The surface covered by this binder was a mostly helical face of a transcriptional regulator from Bacteroidota, with a strip of nonpolar side chains flanked by polar and charged ones. The starting design, a 63-residue minibinder, laid two helices and their connecting loop across it. Every structure and every effect on binding described here came from computation, not from experiment.

The target: MDRHWNTEKLNKYLSRIDGAIMAGKYNLAVKLAHRCLKQYYASFIKLYDVPLEQLQPDNVRYMAITICRYLNSYFRKCGIPYSERRLMFISLVSNVIFIATMNLYDSRDDYLADKAMATYARENVGSIISYMMRYFS

The starting binder: MLTVKEAYELHMKKLKEYNKLLDEYEGTEDENSEEVTKRFDELAAEMDDIYEQGEADIERKRQ

This is the structural model for those sequences.
Amino acid sequence: MDRHWNTEKLNKYLSRIDGAIMAGKYNLAVKLAHRCLKQYYASFIKLYDVPLEQLQPDNVRYMAITICRYLNSYFRKCGIPYSERRLMFISLVSNVIFIATMNLYDSRDDYLADKAMATYARENVGSIISYMMRYFS
Amino acid sequence: MLTVKEAYELHMKKLKEYNKLLDEYEGTEDENSEEVTKRFDELAAEMDDIYEQGEADIERKRQ
């Protein structure tokens, strides 16, 4: 049984996002990017028993902050070299994706996402998950 | 003050600046200098404030 995200699962998600972008469905692409990141973060939290102070199952910003604190502690304890600024980048990208999706879900304004926004979300979701999978796959 | 759309756009701009600083300084002699550290810390703090404004705008729209 595949308990872990792998390259095949990531590529299936990215292909769905790419398909939405090619079809000009940029709000959908941003929503799919958010869902992809949310599902990865939720899977990570469950698999590694990451401590949670609150239940916020749709809040990728909260999940990213929580995961980054866990990663910082884990890398330090294990003596694994890492970049704190790269972990901060993960959290900051998650802010952007969360802000974008909060507006799309709450305001129902389909014109807020454009191609640049959708492409940015797609590229950074891929980069975040690929980075984390190097250490936890 | 910022709408959620304005917060998104500004946050994205600041995040691009953050990434440029990473590309410029990571692995260099100045990477951990006081000046460079201040630049990274200021950008991160600015983005946290921008996020909070976007969140506040969403809360106002829900009311």
């Amino acid at each position: 049984m595949d308990r872990h995200w792998n390259t095949e699962k990531l590529n299936k998600y990215l292909s769905r996002i790419d398909g939405a972008i090619m079809a000009g469905k940029y709000n959908l692409a941003v929503k799919l990017a958010h869902r992809c990141l949310k599902q990865y973060y939720a899977s990570f939290i469950k698999l590694y028993d990451v401590p949670l102070e609150q239940l916020q199952p749709d809040n990728v910003r909260y999940m990213a902050i929580t995961i980054c604190r866990y990663l910082n502690s884990y890398f330090r304890k294990c003596g694994i070299p890492y970049s704190e600024r790269r972990l901060m980048f993960i959290s900051l990208v998650s802010n952007v994706i969360f802000i974008a999706t909060m507006n799309l879900y709450d305001s129902r304004d389909d014109y807020l996402a454009d191609k640049a926004m959708a492409t940015y979300a797609r590229e950074n979701v891929g980069s975040i998950i690929s980075y984390m999978m190097r250490y936890f796959s | 003050m910022l709408t959620v759309k304005e917060a998104y756009e500004l946050h994205m701009k600041k995040l691009k600046e953050y990434n440029k600083l990473l590309d410029e300084y990571e692995g260099t002699e100045d990477e951990n200098s006081e000046e460079v550290t201040k630049r990274f810390d200021e950008l991160a703090a600015e983005m946290d404030d921008i996020y909070e404004q976007g969140e506040a705008d969403i809360e106002r729209k829900r009311q």

The binder's first helix ran along the target's F89, L92, V96 and I99, its loop lay beside R85 and R86, and its second helix reached R61, F98 and M102. Each mutant was compared with the parent, meaning the best design so far.

Y51R+R62K left predicted binding about where it was. On the second helix, Y51 had rested against the target's R61, N95, F98 and I99. Arginine lost F98 and brought a positive charge near R61, while K62 dropped the salt bridge to the target's D106. The binder's E55 picked up both R61 and F98, perhaps compensating.

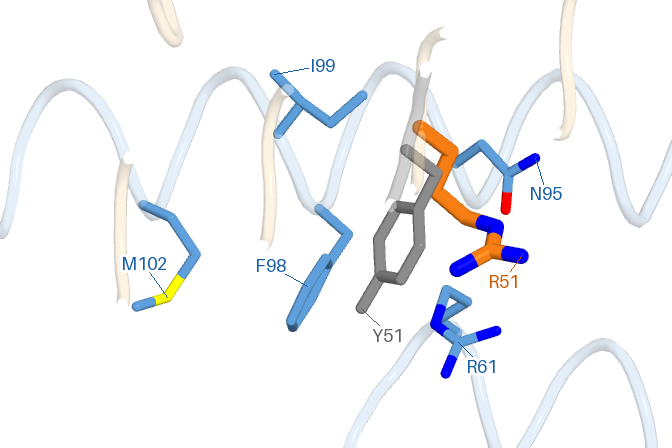
Y51R beside R61, N95, F98, I99 and M102, with the old side chain gray, the new one orange and target residues blue. The close-ups each come from a single predicted structure, whose polar contacts are dashed; the text goes by what most predictions agree on, which may be fewer bonds.

E26D+Y51F was about as likely to bind as the parent, by the model. The shorter acid in the loop kept its salt bridge to the target's R86 and added a hydrogen bond to S83. Phenylalanine retained all of tyrosine's neighbors, suggesting that the hydroxyl was dispensable.

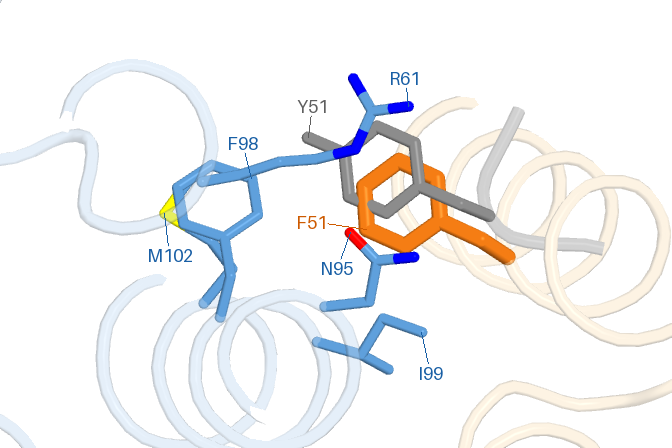
Y51F with the target's R61, N95, F98, I99 and M102.

D48E made no real difference to predicted affinity. Aspartate on the second helix had only grazed the target's R61 and N95, whereas the longer glutamate formed a salt bridge with the former and a hydrogen bond with the latter. Such bonds may gain little when they replace bonds to water.

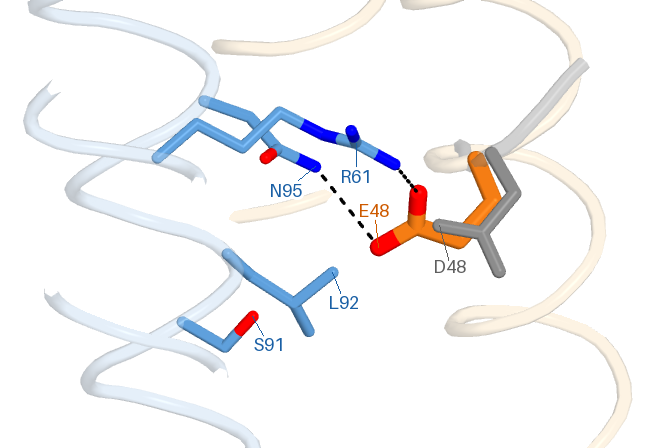
D48E near the target's R61, S91, L92 and N95.

With L15Y, modelled binding again held steady. Leucine in the first helix had nestled among the target's F89, L92, V93 and Y120. The larger ring kept these except L92, and the binder's Y18 lost touch with M88, so extra bulk brought no extra coverage.

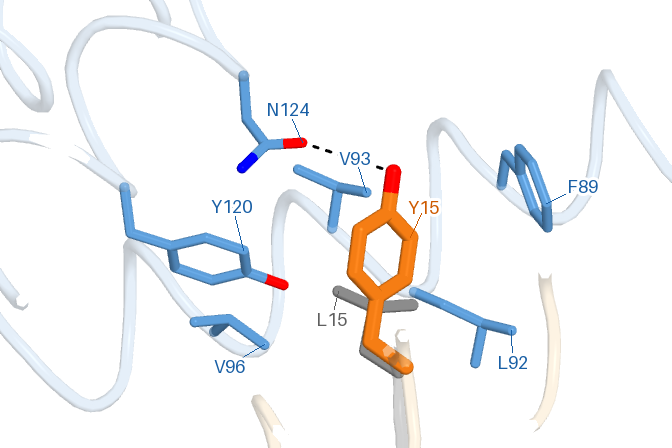
L15Y among the target's F89, L92, V93, V96, Y120 and N124.

E31Y was predicted to bind about as tightly as the parent. This loop residue held the target's R85 through a backbone hydrogen bond, which survived the swap. Tyrosine also leaned against R85 and hydrogen-bonded to S83, to no evident benefit.

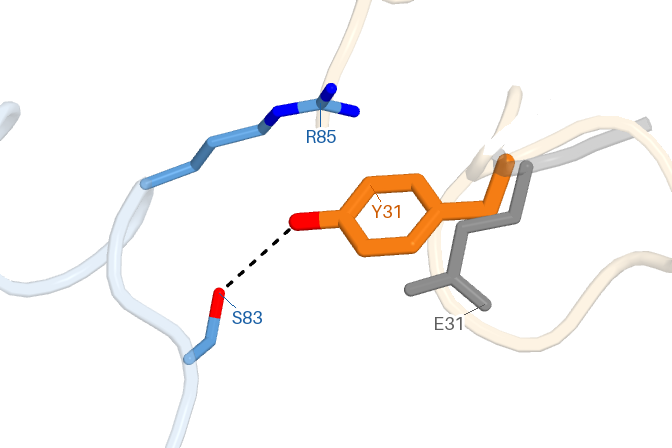
E31Y beside the target's S83 and R85.

Y8L+M47R came out level with the parent in predicted binding. On the first helix, Y8 had touched the target's V96, A100 and M117, while leucine touched I99 and A100. On the second, arginine took methionine's place against the nonpolar L92. The binder's H11 lost packing against L92 and N95, though new polar links to the target's R86 and R61 appeared elsewhere.

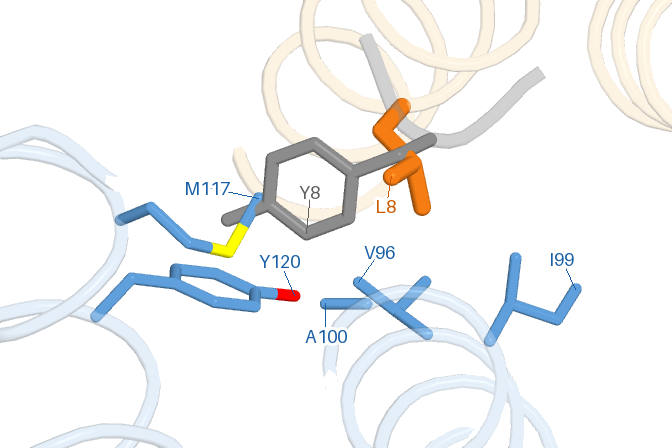
Y8L with the target's V96, I99, A100, M117 and Y120.

F40Q+K61Q did not shift the model's estimate of binding. Glutamine 40 lay against the target's R85 as phenylalanine had, and the binder's position 61 stayed at the fringe near N103. R85 lost its hydrogen bonds to the binder's E31 and T37 but found a salt bridge with D41, apparently an even trade.

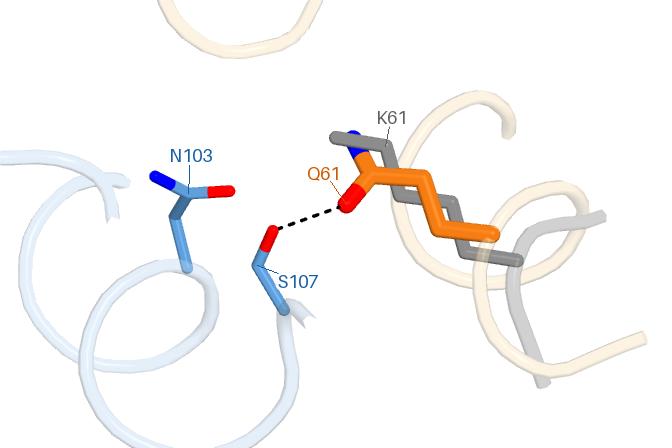
K61Q near the target's N103 and S107.

Predicted affinity was also unmoved by I58L. Late in the second helix, isoleucine had touched the target's M102, and its isomer reached N103 as well. Far away, the binder's L22 slipped off F89.

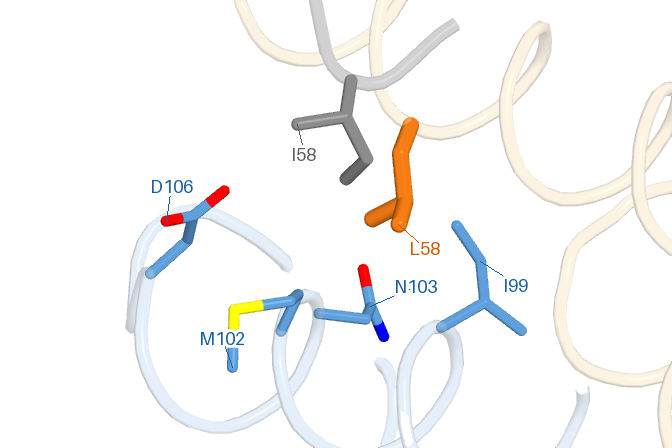
I58L with the target's I99, M102, N103 and D106.

V4F+F40Y was no more or less likely to bind, by the model. At the start of the first helix, phenylalanine kept valine's contacts with the target's I99 and N103 and extended to A100 and Y111. Y40 simply inherited the contact with R85.

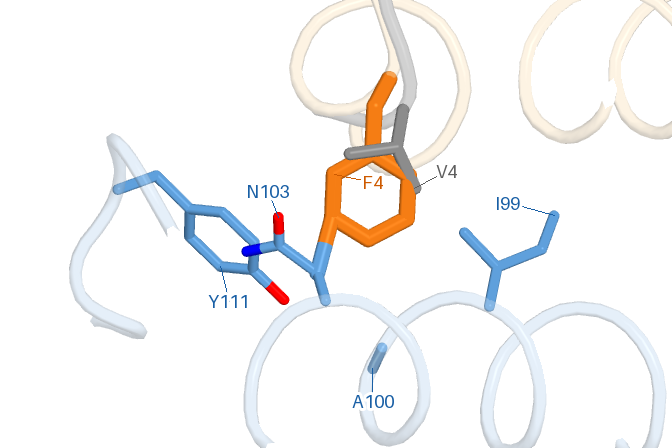
V4F beside the target's I99, A100, N103 and Y111.

L22A had little effect on computed binding. Leucine, toward the end of the first helix, had lain across the target's R85, R86 and F89, and alanine merely brushed R86. Those contacts evidently contributed little, and the starting design remained the parent.

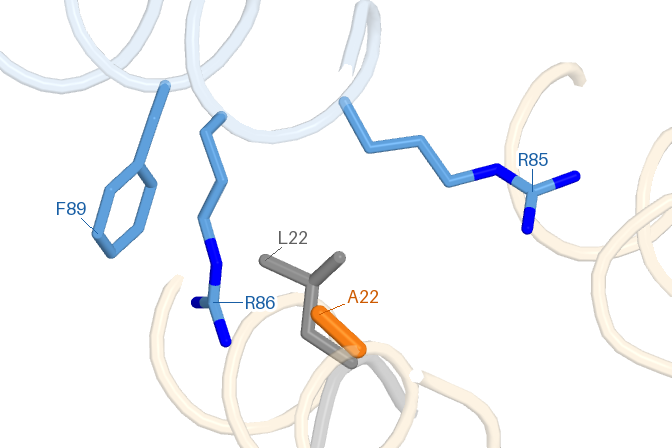
L22A near the target's R85, R86 and F89.

Y8L on its own was predicted to bind far more tightly, and became the new parent. Leucine gave up the target's M117, kept V96 and A100, and added I99 and Y111. A compact, branched side chain probably fitted this nonpolar patch better than tyrosine did. On the second helix, D48 gained a hydrogen bond to the target's N95, and I58 reached N103. Since the same swap had brought no predicted gain alongside M47R, that arginine probably cancelled the benefit, perhaps by placing a charge against L92.

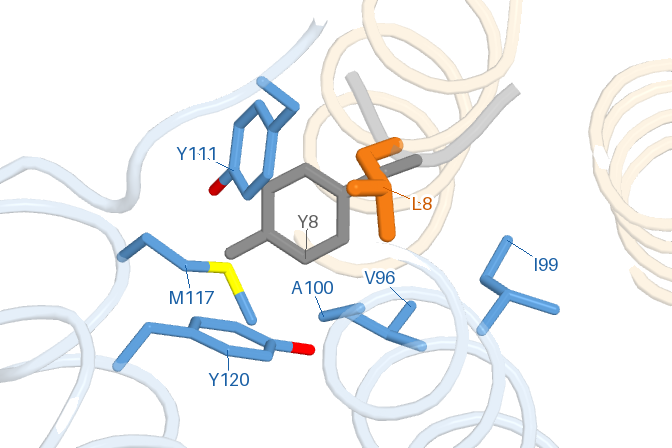
Y8L among the target's V96, I99, A100, Y111, M117 and Y120.

N19L+E26L was less likely to bind than this new parent, by the model. L19 touched the target's F89 just as asparagine had, but L26 could not reproduce glutamate's salt bridge to R86 or the hydrogen bond it now made to S83. That loss was a plausible cause, although the swaps were not separated and the binder's L8 also lost Y111.

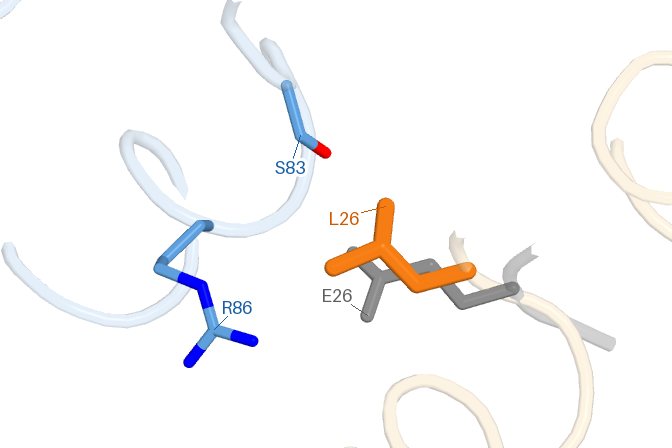
E26L beside the target's S83 and R86.

H11Y was predicted to bind far more weakly. In the middle of the first helix, histidine had fitted against the target's L92, N95 and V96 and hydrogen-bonded to N95. Tyrosine kept that bond and added one to the L92 backbone, but no longer packed against N95. The binder's M12 also lost V96, and D48 lost N95. The larger ring may have crowded the site, though the contacts alone did not explain so large a drop.

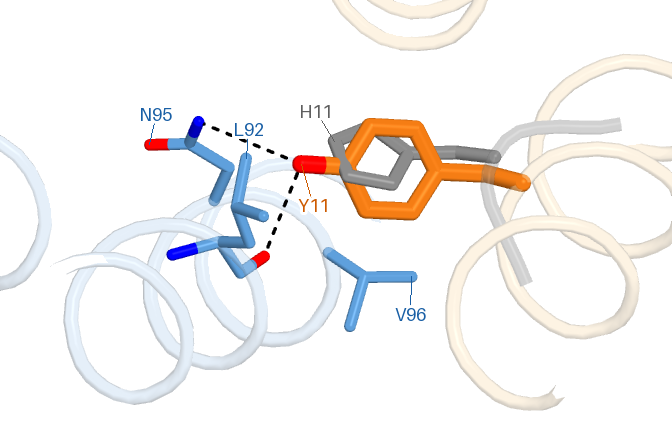
H11Y with the target's L92, N95 and V96.

M12I+N19K was more likely to bind, by the model, and both swaps were carried forward into the next parent. Isoleucine touched the target's V96, M117 and Y120, as methionine had in the parent. Lysine kept F89 despite bringing its charge near R86, and the binder's K16 settled against Y120. A less flexible side chain at 12 or a better helix former at 19 could have helped, but neither was tested alone.

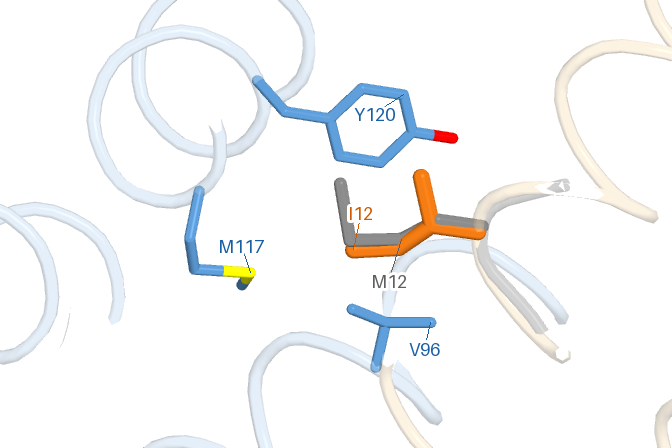
M12I among the target's V96, M117 and Y120.

I58L, tried on this parent, once more left predicted binding essentially unchanged. This time leucine kept the target's N103 and lost M102, so the position seemed indifferent to the choice of isomer.

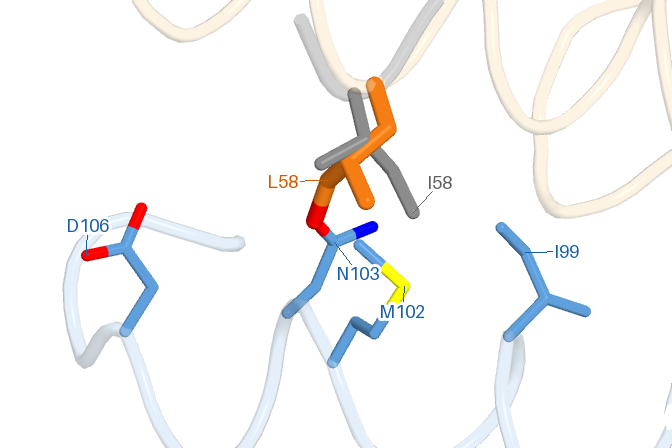
I58L near the target's I99, M102, N103 and D106.

V4H weakened predicted binding. Valine by now touched only the target's N103, and histidine did the same, so the contacts offered no explanation. A polar ring may have been less comfortable at the end of the nonpolar strip.

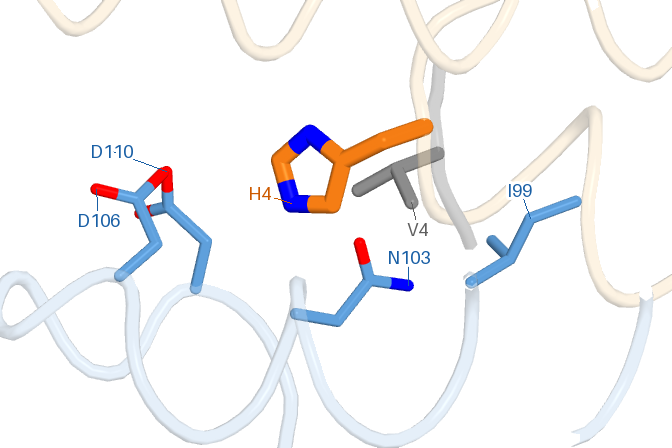
V4H beside the target's I99, N103, D106 and D110.

V4A, too, was predicted to bind more weakly. Alanine scarcely reached the target's N103, and the neighboring binder residue K5 came away from Y111. With phenylalanine tolerated in an earlier pair, position 4 appeared to need both some bulk and a nonpolar character.

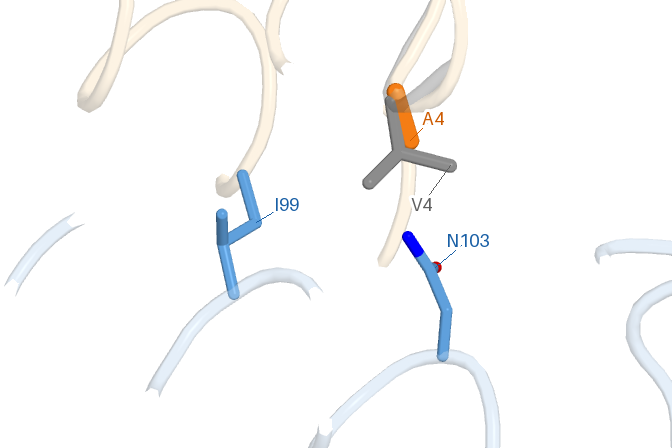
V4A with the target's I99 and N103.

I12V matched the parent in modelled affinity and was not kept. The shorter side chain held on to the target's V96 and Y120 but let go of M117, which therefore seemed an optional contact.

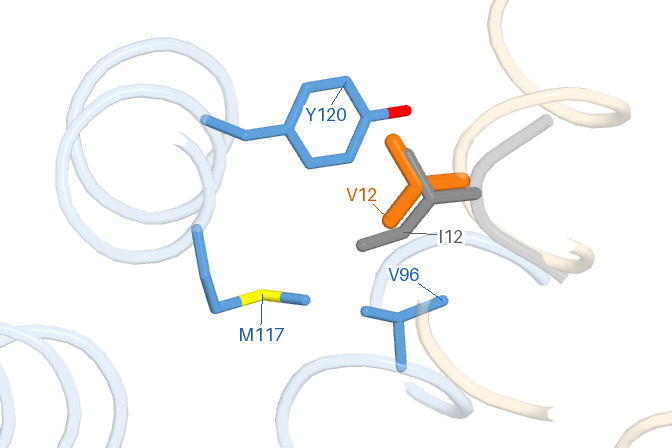
I12V beside the target's V96, M117 and Y120.

The best design overall was thus the starting binder with Y8L+M12I+N19K. It was predicted to bind far more tightly than the start, and its interface was modelled with confidence.

The final binder: MLTVKEALELHIKKLKEYKKLLDEYEGTEDENSEEVTKRFDELAAEMDDIYEQGEADIERKRQ

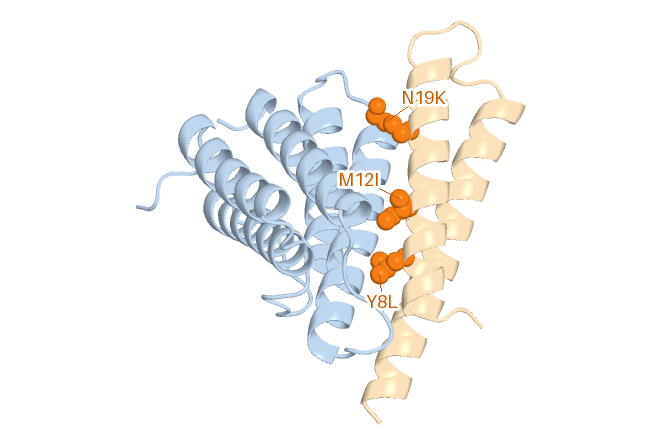
The final complex, with the target pale blue, the binder pale orange and the side chains that differ from the start as orange spheres.

The predictions favored a close fit between the binder's first helix and the target's nonpolar strip. Leucine at 8, against V96, I99, A100 and Y111, gave the clearest gain, and histidine at 11, against L92, N95 and V96, was much preferred to tyrosine. Position 4 suited a nonpolar side chain at least as large as valine. Position 12 accepted isoleucine or valine against V96 and Y120, with isoleucine arriving together with lysine at 19. L15 and Y18 covered the area around F89 and L92, and an acid at 26 facing R86 looked worth keeping.

The predictions argued against tyrosine at 8 or 11, alanine or histidine at 4 and, less directly, arginine at 47 or leucine at 26. Positions 22, 31, 40, 48, 51 and 58 tolerated the swaps tried, and adding hydrogen bonds or salt bridges around the rim did not by itself improve predicted binding.